The starting design is a 72-residue minibinder that rests its first and third helices on the strands of its target, a DUF3108 domain-containing protein from unclassified Candidatus Omnitrophota.

Target: MKIKKFLVTFATVISVLSFPLQNSFADSVAIKGAMKIQRMGGYVIFINYQTHDKWTDSLLFKVHCKFERGEFTFTSSSLNNIEKGWHKTQIVISDVIKKRYGSLREYKIDLYENGVLVDTKKNY

Starting design: SELEDSLKEKALNVILSVIRSLGGKVTAGTFREKITESIAKLPPELQPTAQEFKEDISELNDGDDAIVEVDQ

In silico complex, binder last:
């Protein structure tokens, strides 16, 4: 009883703090900013992210997109051997996809490290 | 370096704040004009890094009428 109550209370406090705790754990990989830029009849999602370990492996971006006529998730290749510091990446949404699904309405960027979701940025 | 990363974070936040203050959606032409004005008001140590972001974003768009958009 006491141990389960303590663990539930501790988990509740952690859950309430989890949004700032993702940022409070300064060693976590984090999305620092994202933009949608019109390019070549489609879009580029321009992403800035920061890594804090000397080497980071198994980073993966998933960009969940809601278009006028459907949804599509763009998944990056695995990013490996990433040095500590500030980094940039791009997710290209080709004009072919835009012609098929229409204009991009909303997107959500999920960042995974070793298969674990470590950050999210919504552009809505 | 830690200093370089801190400057990049501060400079990016300025860029995002300018776009947000204009409604979160601007033409690339307006972006370049307003960012140039904002960079001139920054502390000198931030100006080169903010200029780099301005150039990176400008290189990605197709011209002055292309839309640059940011939300939360």
């Amino acid at each position: 009883m006491k141990i389960k109550k303590f663990l539930v209370t501790f988990a509740t406090v952690i859950s309430v703090l989890s949004f700032p705790l993702q940022n409070s754990f300064a060693d976590s990989v984090a999305i620092k900013g994202a933009m949608k830029i019109q390019r070549m009849g489609g879009y580029v999602i321009f992403i800035n992210y920061q890594t804090h370990d000397k080497w980071t492996d198994s980073l993966l971006f998933k960009v969940h997109c809601k278009f006028e006529r459907g949804e599509f998730t763009f998944t990056s290749s695995s990013l490996n051997n990433i040095e500590k510091g500030w980094h940039k990446t791009q997710i290209v949404i080709s004009d072919v996809i835009k012609k098929r699904y229409g204009s991009l309405r909303e997107y959500k960027i999920d960042l995974y490290e070793n298969g674990v979701l470590v950050d999210t940025k919504k552009n809505y | 370096s830690e200093l370089e990363d801190s400057l990049k974070e501060k400079a990016l936040n300025v860029i995002l704040s300018v776009i947000r203050s204009l409604g979160g959606k601007v033409t690339a032409g307006t972006f370049r004009e307003k960012i140039t004005e904002s960079i001139a008001k920054l502390p000198p140590e931030l100006q080169p890094t903010a200029q780099e972001f301005k150039e990176d974003i400008s290189e990605l768009n197709d011209g002055d009428d292309a839309i640059v958009e940011v939300d939360q």

Helix 1 gathers around target W86, helix 3 covers target M35, I37 and F46, and strand 2 pairs with target K36 and Q38. Residues belong to the binder unless marked as the target's. Every structure and outcome here is computed, not measured.

## Candidate 1

Would E9P+F53L+L60N outcompete the starting design?

Prediction: No, it would plausibly lose badly, and it has no reliable pose. Originally, E9 forms a salt bridge with target K32, F53 touches target W86, and L60 covers target I37 and F46. Proline may disrupt helix 1, while polar asparagine may suit the hydrophobic patch poorly.

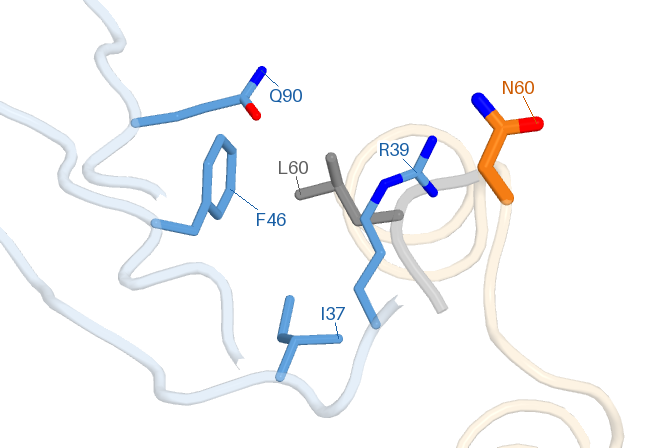
L60N, overlaid on the earlier pose near target I37, R39 and F46, with the old side chain gray, the new orange and target residues blue. The close-ups each come from a single predicted structure, whose polar contacts are dashed; the text goes by what most predictions agree on, which may be fewer bonds.

## Candidate 2

Any binding penalty from K8R?

Prediction: Yes, a large one. K8 in helix 1 lies against target W86. Arginine keeps the charge, and its broader tip may fit poorly, but no dependable pose confirms this.

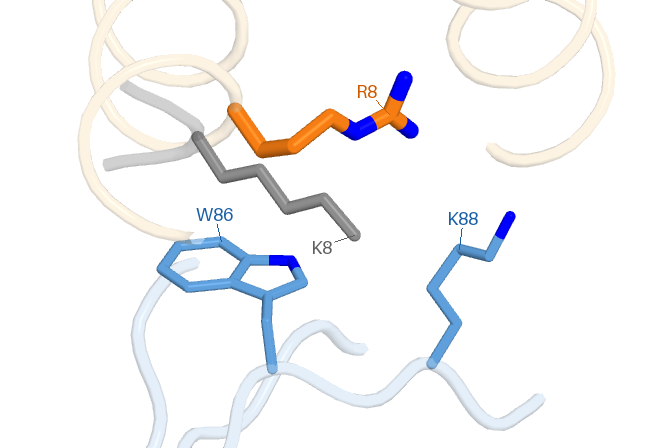
K8R, overlaid on the earlier pose beside target W86 and K88.

## Candidate 3

How does L12E+D56L+E59D change binding?

Prediction: It erodes binding severely, leaving the pose uncertain. Possible causes include placing a charge where L12 meets target K32, N48 and W86, and removing D56's salt bridge to target K88.

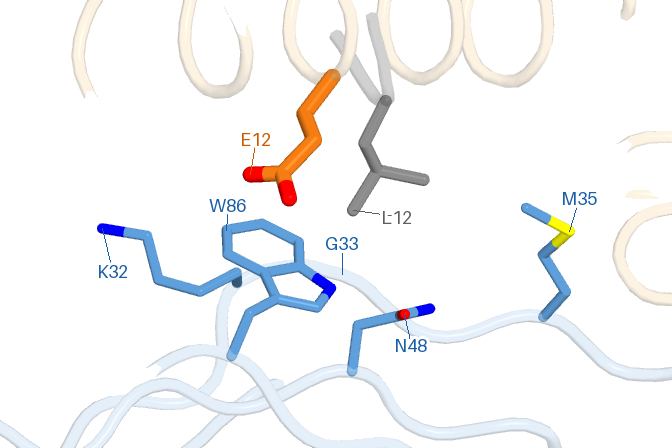
L12E, overlaid on the earlier pose near target K32, N48 and W86.

## Candidate 4

How does binding shift, if at all, with D5F?

Prediction: It shifts upward. This helix 1 position trades a hydrogen bond to target Q50 for packing against target K84, keeping target G85. The ring's broad surface may repay the loss. This becomes the working design.

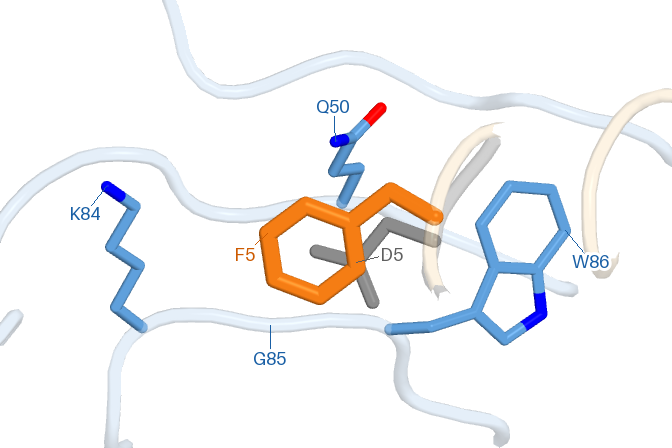
D5F beside target Q50, K84 and G85.

## Candidate 5

What does S38A do to binding?

Prediction: It greatly impairs binding. Neither side chain at this helix 2 position steadily touches the target. Elsewhere, F5 gains target Q50 and L60 loses target V44, which hardly explains the drop.

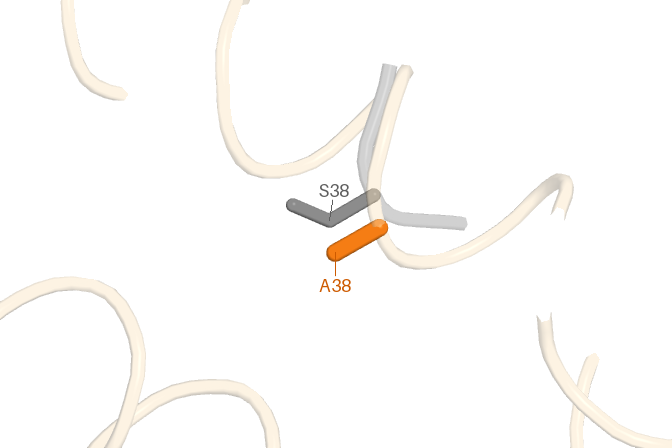
S38A, with no target residue close enough to draw.

## Candidate 6

Would F5D+L16M+N61L outcompete the working design?

Prediction: Yes, plausibly. D5 recovers its hydrogen bond to target Q50, and M16 reaches target G33, whereas leucine grazed target M35. Loop position 61 still only brushes target I37. Credit cannot be divided, and all three substitutions carry forward.

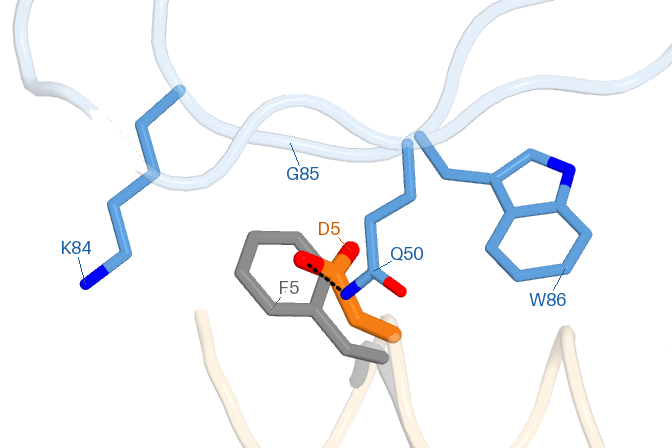
F5D beside target Q50, K84 and G85.

## Candidate 7

Any binding penalty from A66V+E69D+V70I?

Prediction: Yes, a heavy one. The pose shifts, position 69 loses its backbone pairing and salt bridge with target K36, and position 70 leaves target M35. Shorter aspartate, bulkier neighbours or both may unsettle strand 2.

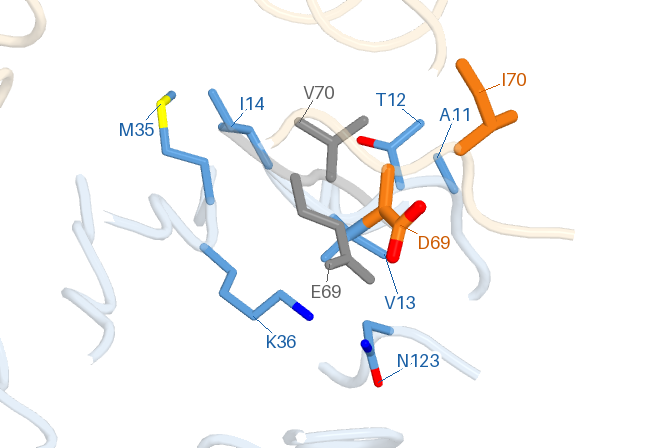
E69D+V70I with target M35, K36 and N123.

## Candidate 8

How does I15M change binding?

Prediction: It leaves binding about as is. Methionine extends from helix 1 onto target M35, which isoleucine only skims, but the contact apparently adds little. I15 stays.

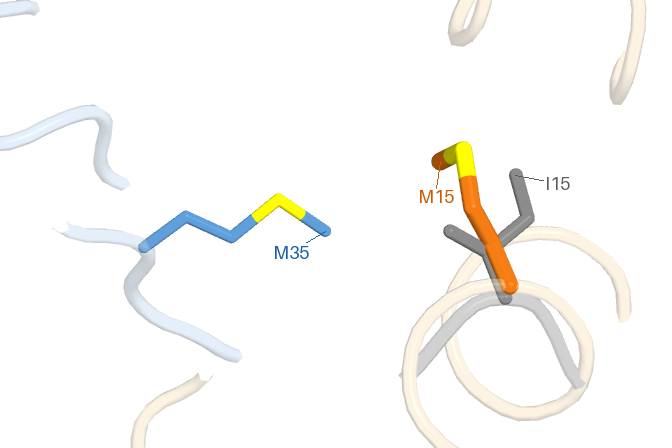
I15M beside target M35.

## Candidate 9

Does binding shift with E9Y+L61Y?

Prediction: Not appreciably. Y9 keeps the packing against target K32 and W86 without the salt bridge, while Y61 stays peripheral. Aromatic surface may offset the lost charge pair. Neither is kept.

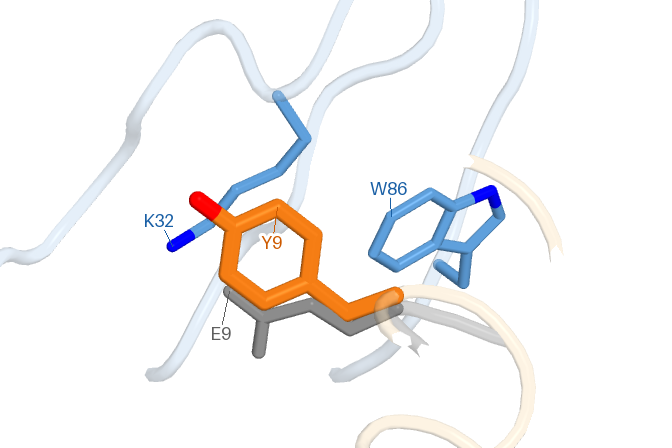
E9Y beside target K32 and W86.

## Candidate 10

What does L12F do to binding?

Prediction: It leaves binding essentially unchanged. The ring retains target N48 and W86 and takes over target G33 from M16, while D5 loses its bond to target Q50. Gains and losses may cancel, and L12 stays.

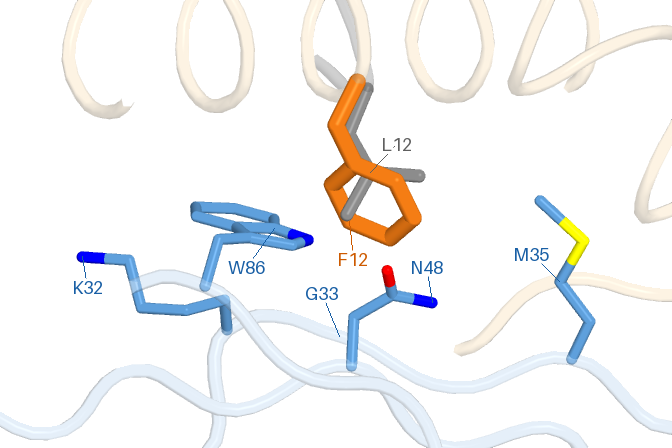
L12F among target G33, N48 and W86.

## Candidate 11

Would E9D+D71E outcompete the working design?

Prediction: Plausibly not; they look evenly matched. D9 preserves the salt bridge to target K32. In the tail, position 71 exchanges target N123 for target A34 and K121, adding a backbone hydrogen bond. Neither carries forward.

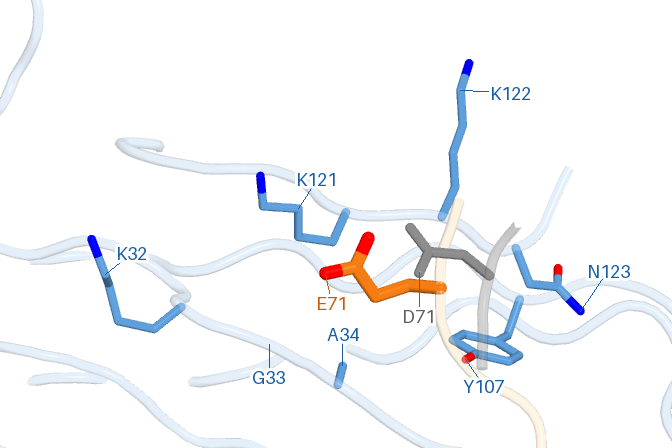
D71E near target A34, K121 and N123.

## Candidate 12

Any binding penalty from S38A+F53M?

Prediction: None; it's a bonus, and both are kept. Flexible M53 in helix 3 may fit target W86 better than the ring it replaces. D5 gains a bond to that tryptophan's backbone, and L12 regains target K32. A38 still makes no steady contact. Since S38A alone hurts an earlier design, either its effect depends on context or M53 outweighs it.

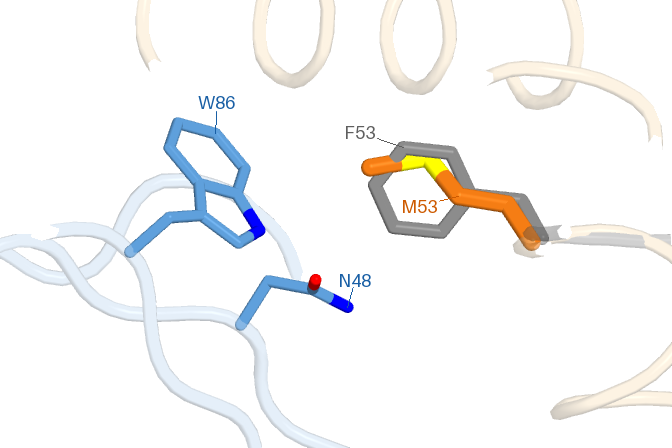
F53M beside target N48 and W86.

## Candidate 13

How does L60M+V68W+D71V change binding?

Prediction: It erodes binding sharply. M60 loses target I37, and position 68 leaves target M35 to pair with target K36, suggesting that strand 2 slips. V71's wider contacts, including target Y107 and K121, apparently cannot compensate.

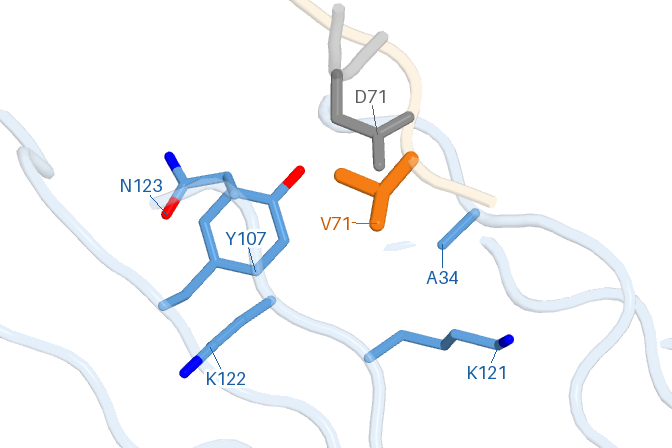
D71V near target A34, Y107 and K121.

## Candidate 14

How does binding shift, if at all, with L60M+D62E+E69W?

Prediction: It shifts far downward. M60 keeps hydrophobic contacts and E62 still holds target R39 and M40. However, position 69 abandons target K36 and replaces I67 opposite target Q38. This altered strand alignment is a likely cause.

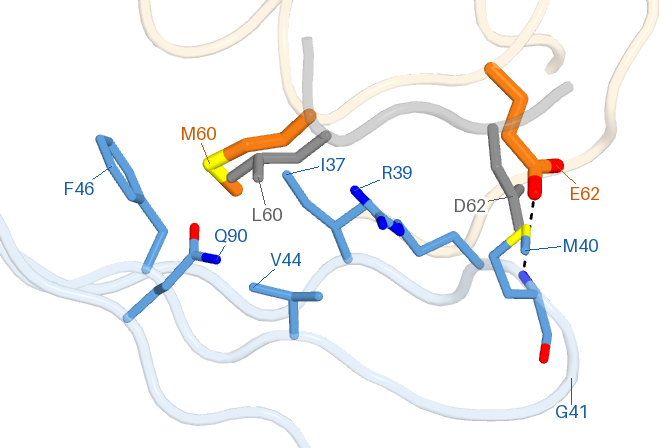
L60M+D62E near target I37, R39, M40 and F46.

## Candidate 15

What does M53R+L60F do to binding?

Prediction: It leaves binding roughly unchanged. R53 largely withdraws from target W86, while the larger F60 adds target V44 and Q90. These helix 3 changes may offset each other, and neither is adopted.

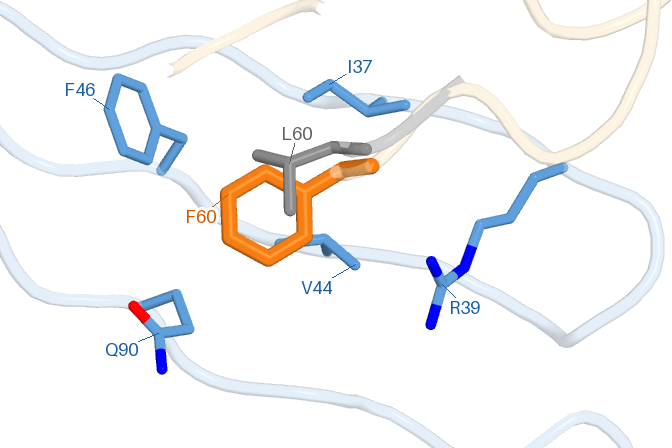
L60F among target I37, V44, F46 and Q90.

## Candidate 16

Would E9P+I57M+D71L outcompete the working design?

Prediction: No, plausibly it would lose. M57 retains target M35 and F46, and L71 broadens the tail's contacts. But helix 1 loses its salt bridges to target K32 and K84, and proline, lacking a backbone NH, may distort it.

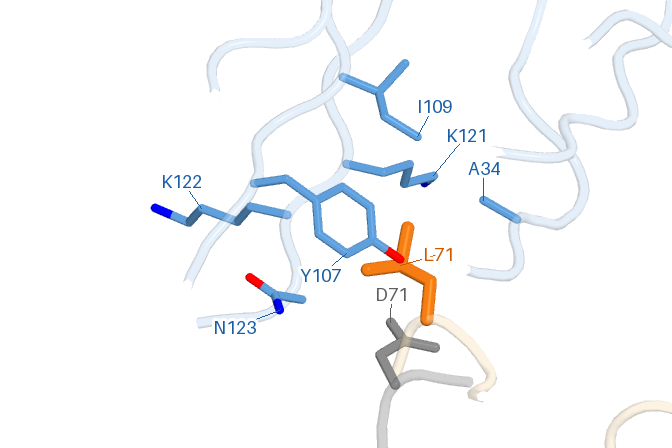
D71L near target A34, Y107 and K121.

## Candidate 17

Any binding penalty from D5N+K10A+V14F?

Prediction: None, and no bonus either. N5 touches target Q50 without aspartate's hydrogen bonds, suggesting these are dispensable. Helix 1 positions 10 and 14 make no steady target contact before or after. The working design stands.

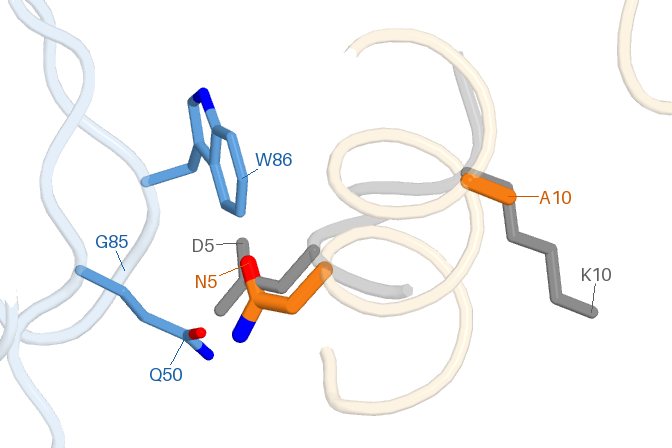
D5N+K10A with target Q50, G85 and W86.

## Candidate 18

How does A66W+I67W+E69N change binding?

Prediction: It erodes binding greatly. W66 reaches target R39, but W67 loses backbone pairing with target Q38. Neutral N69 keeps its backbone bond to target K36 without the salt bridge. Both bulk and lost charge may contribute.

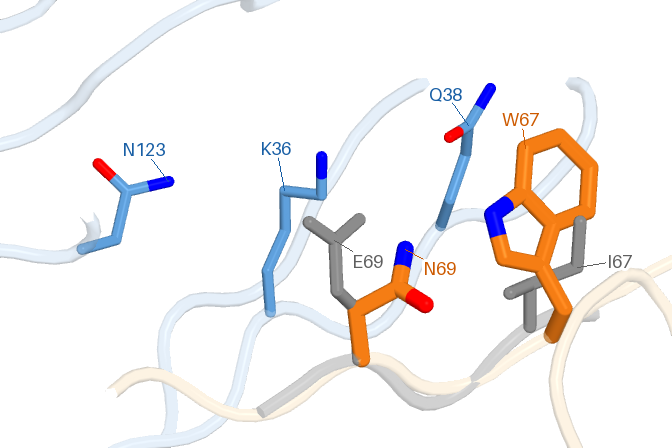
I67W+E69N beside target K36 and Q38.

## Candidate 19

Does binding shift with K8Y+E69K?

Prediction: It shifts steeply downward. Y8 still touches target W86, but the pose moves and position 69 pairs with target Q38 instead of target K36. Repulsion between K69 and target K36 is a plausible cause.

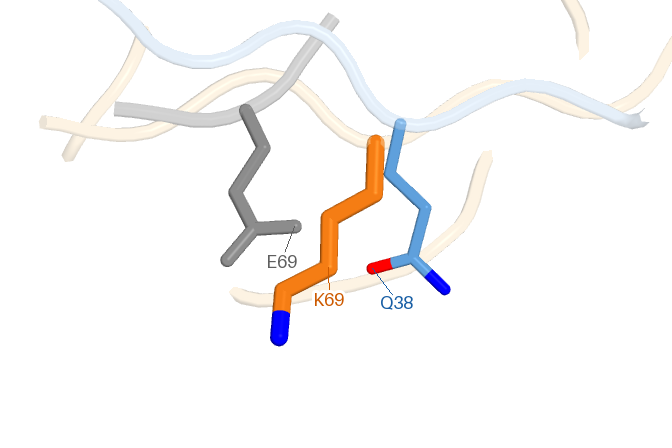
E69K near target Q38, with the old binder overlaid on the new pose.

## The resulting design

Candidate 12 is the best overall. It carries L16M+S38A+F53M+N61L and is predicted to bind far better than the start.

Final design: SELEDSLKEKALNVIMSVIRSLGGKVTAGTFREKITEAIAKLPPELQPTAQEMKEDISELLDGDDAIVEVDQ

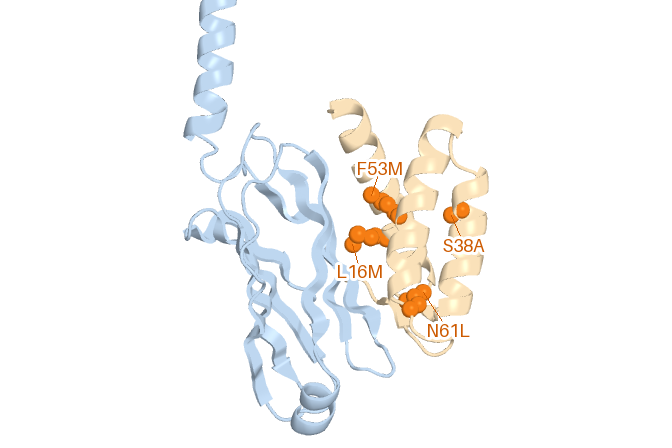
The final complex, with the target pale blue, the binder pale orange and side chains that differ from the start as orange spheres.

## What this target wants

The predictions favor a binder strand held in register, with I67 paired to target Q38 and glutamate at 69 facing target K36. Every candidate replacing E69 fares far worse, although each carries other substitutions too.

Around target W86, they favor lysine at 8, leucine or phenylalanine at 12, and methionine at 53, tested only alongside A38. Hydrophobic side chains at 57 and 60 cover target M35, I37 and F46, while M16 and L61 are favored as part of a group. Position 5 accepts varied chemistry, and position 9 tolerates an acid or tyrosine.

The predictions argue against arginine at 8 and, from combined substitutions, against proline at 9, charge at 12, asparagine or methionine at 60, and tryptophan along strand 2. Extra tail contacts at 71 bring no evident predicted gain.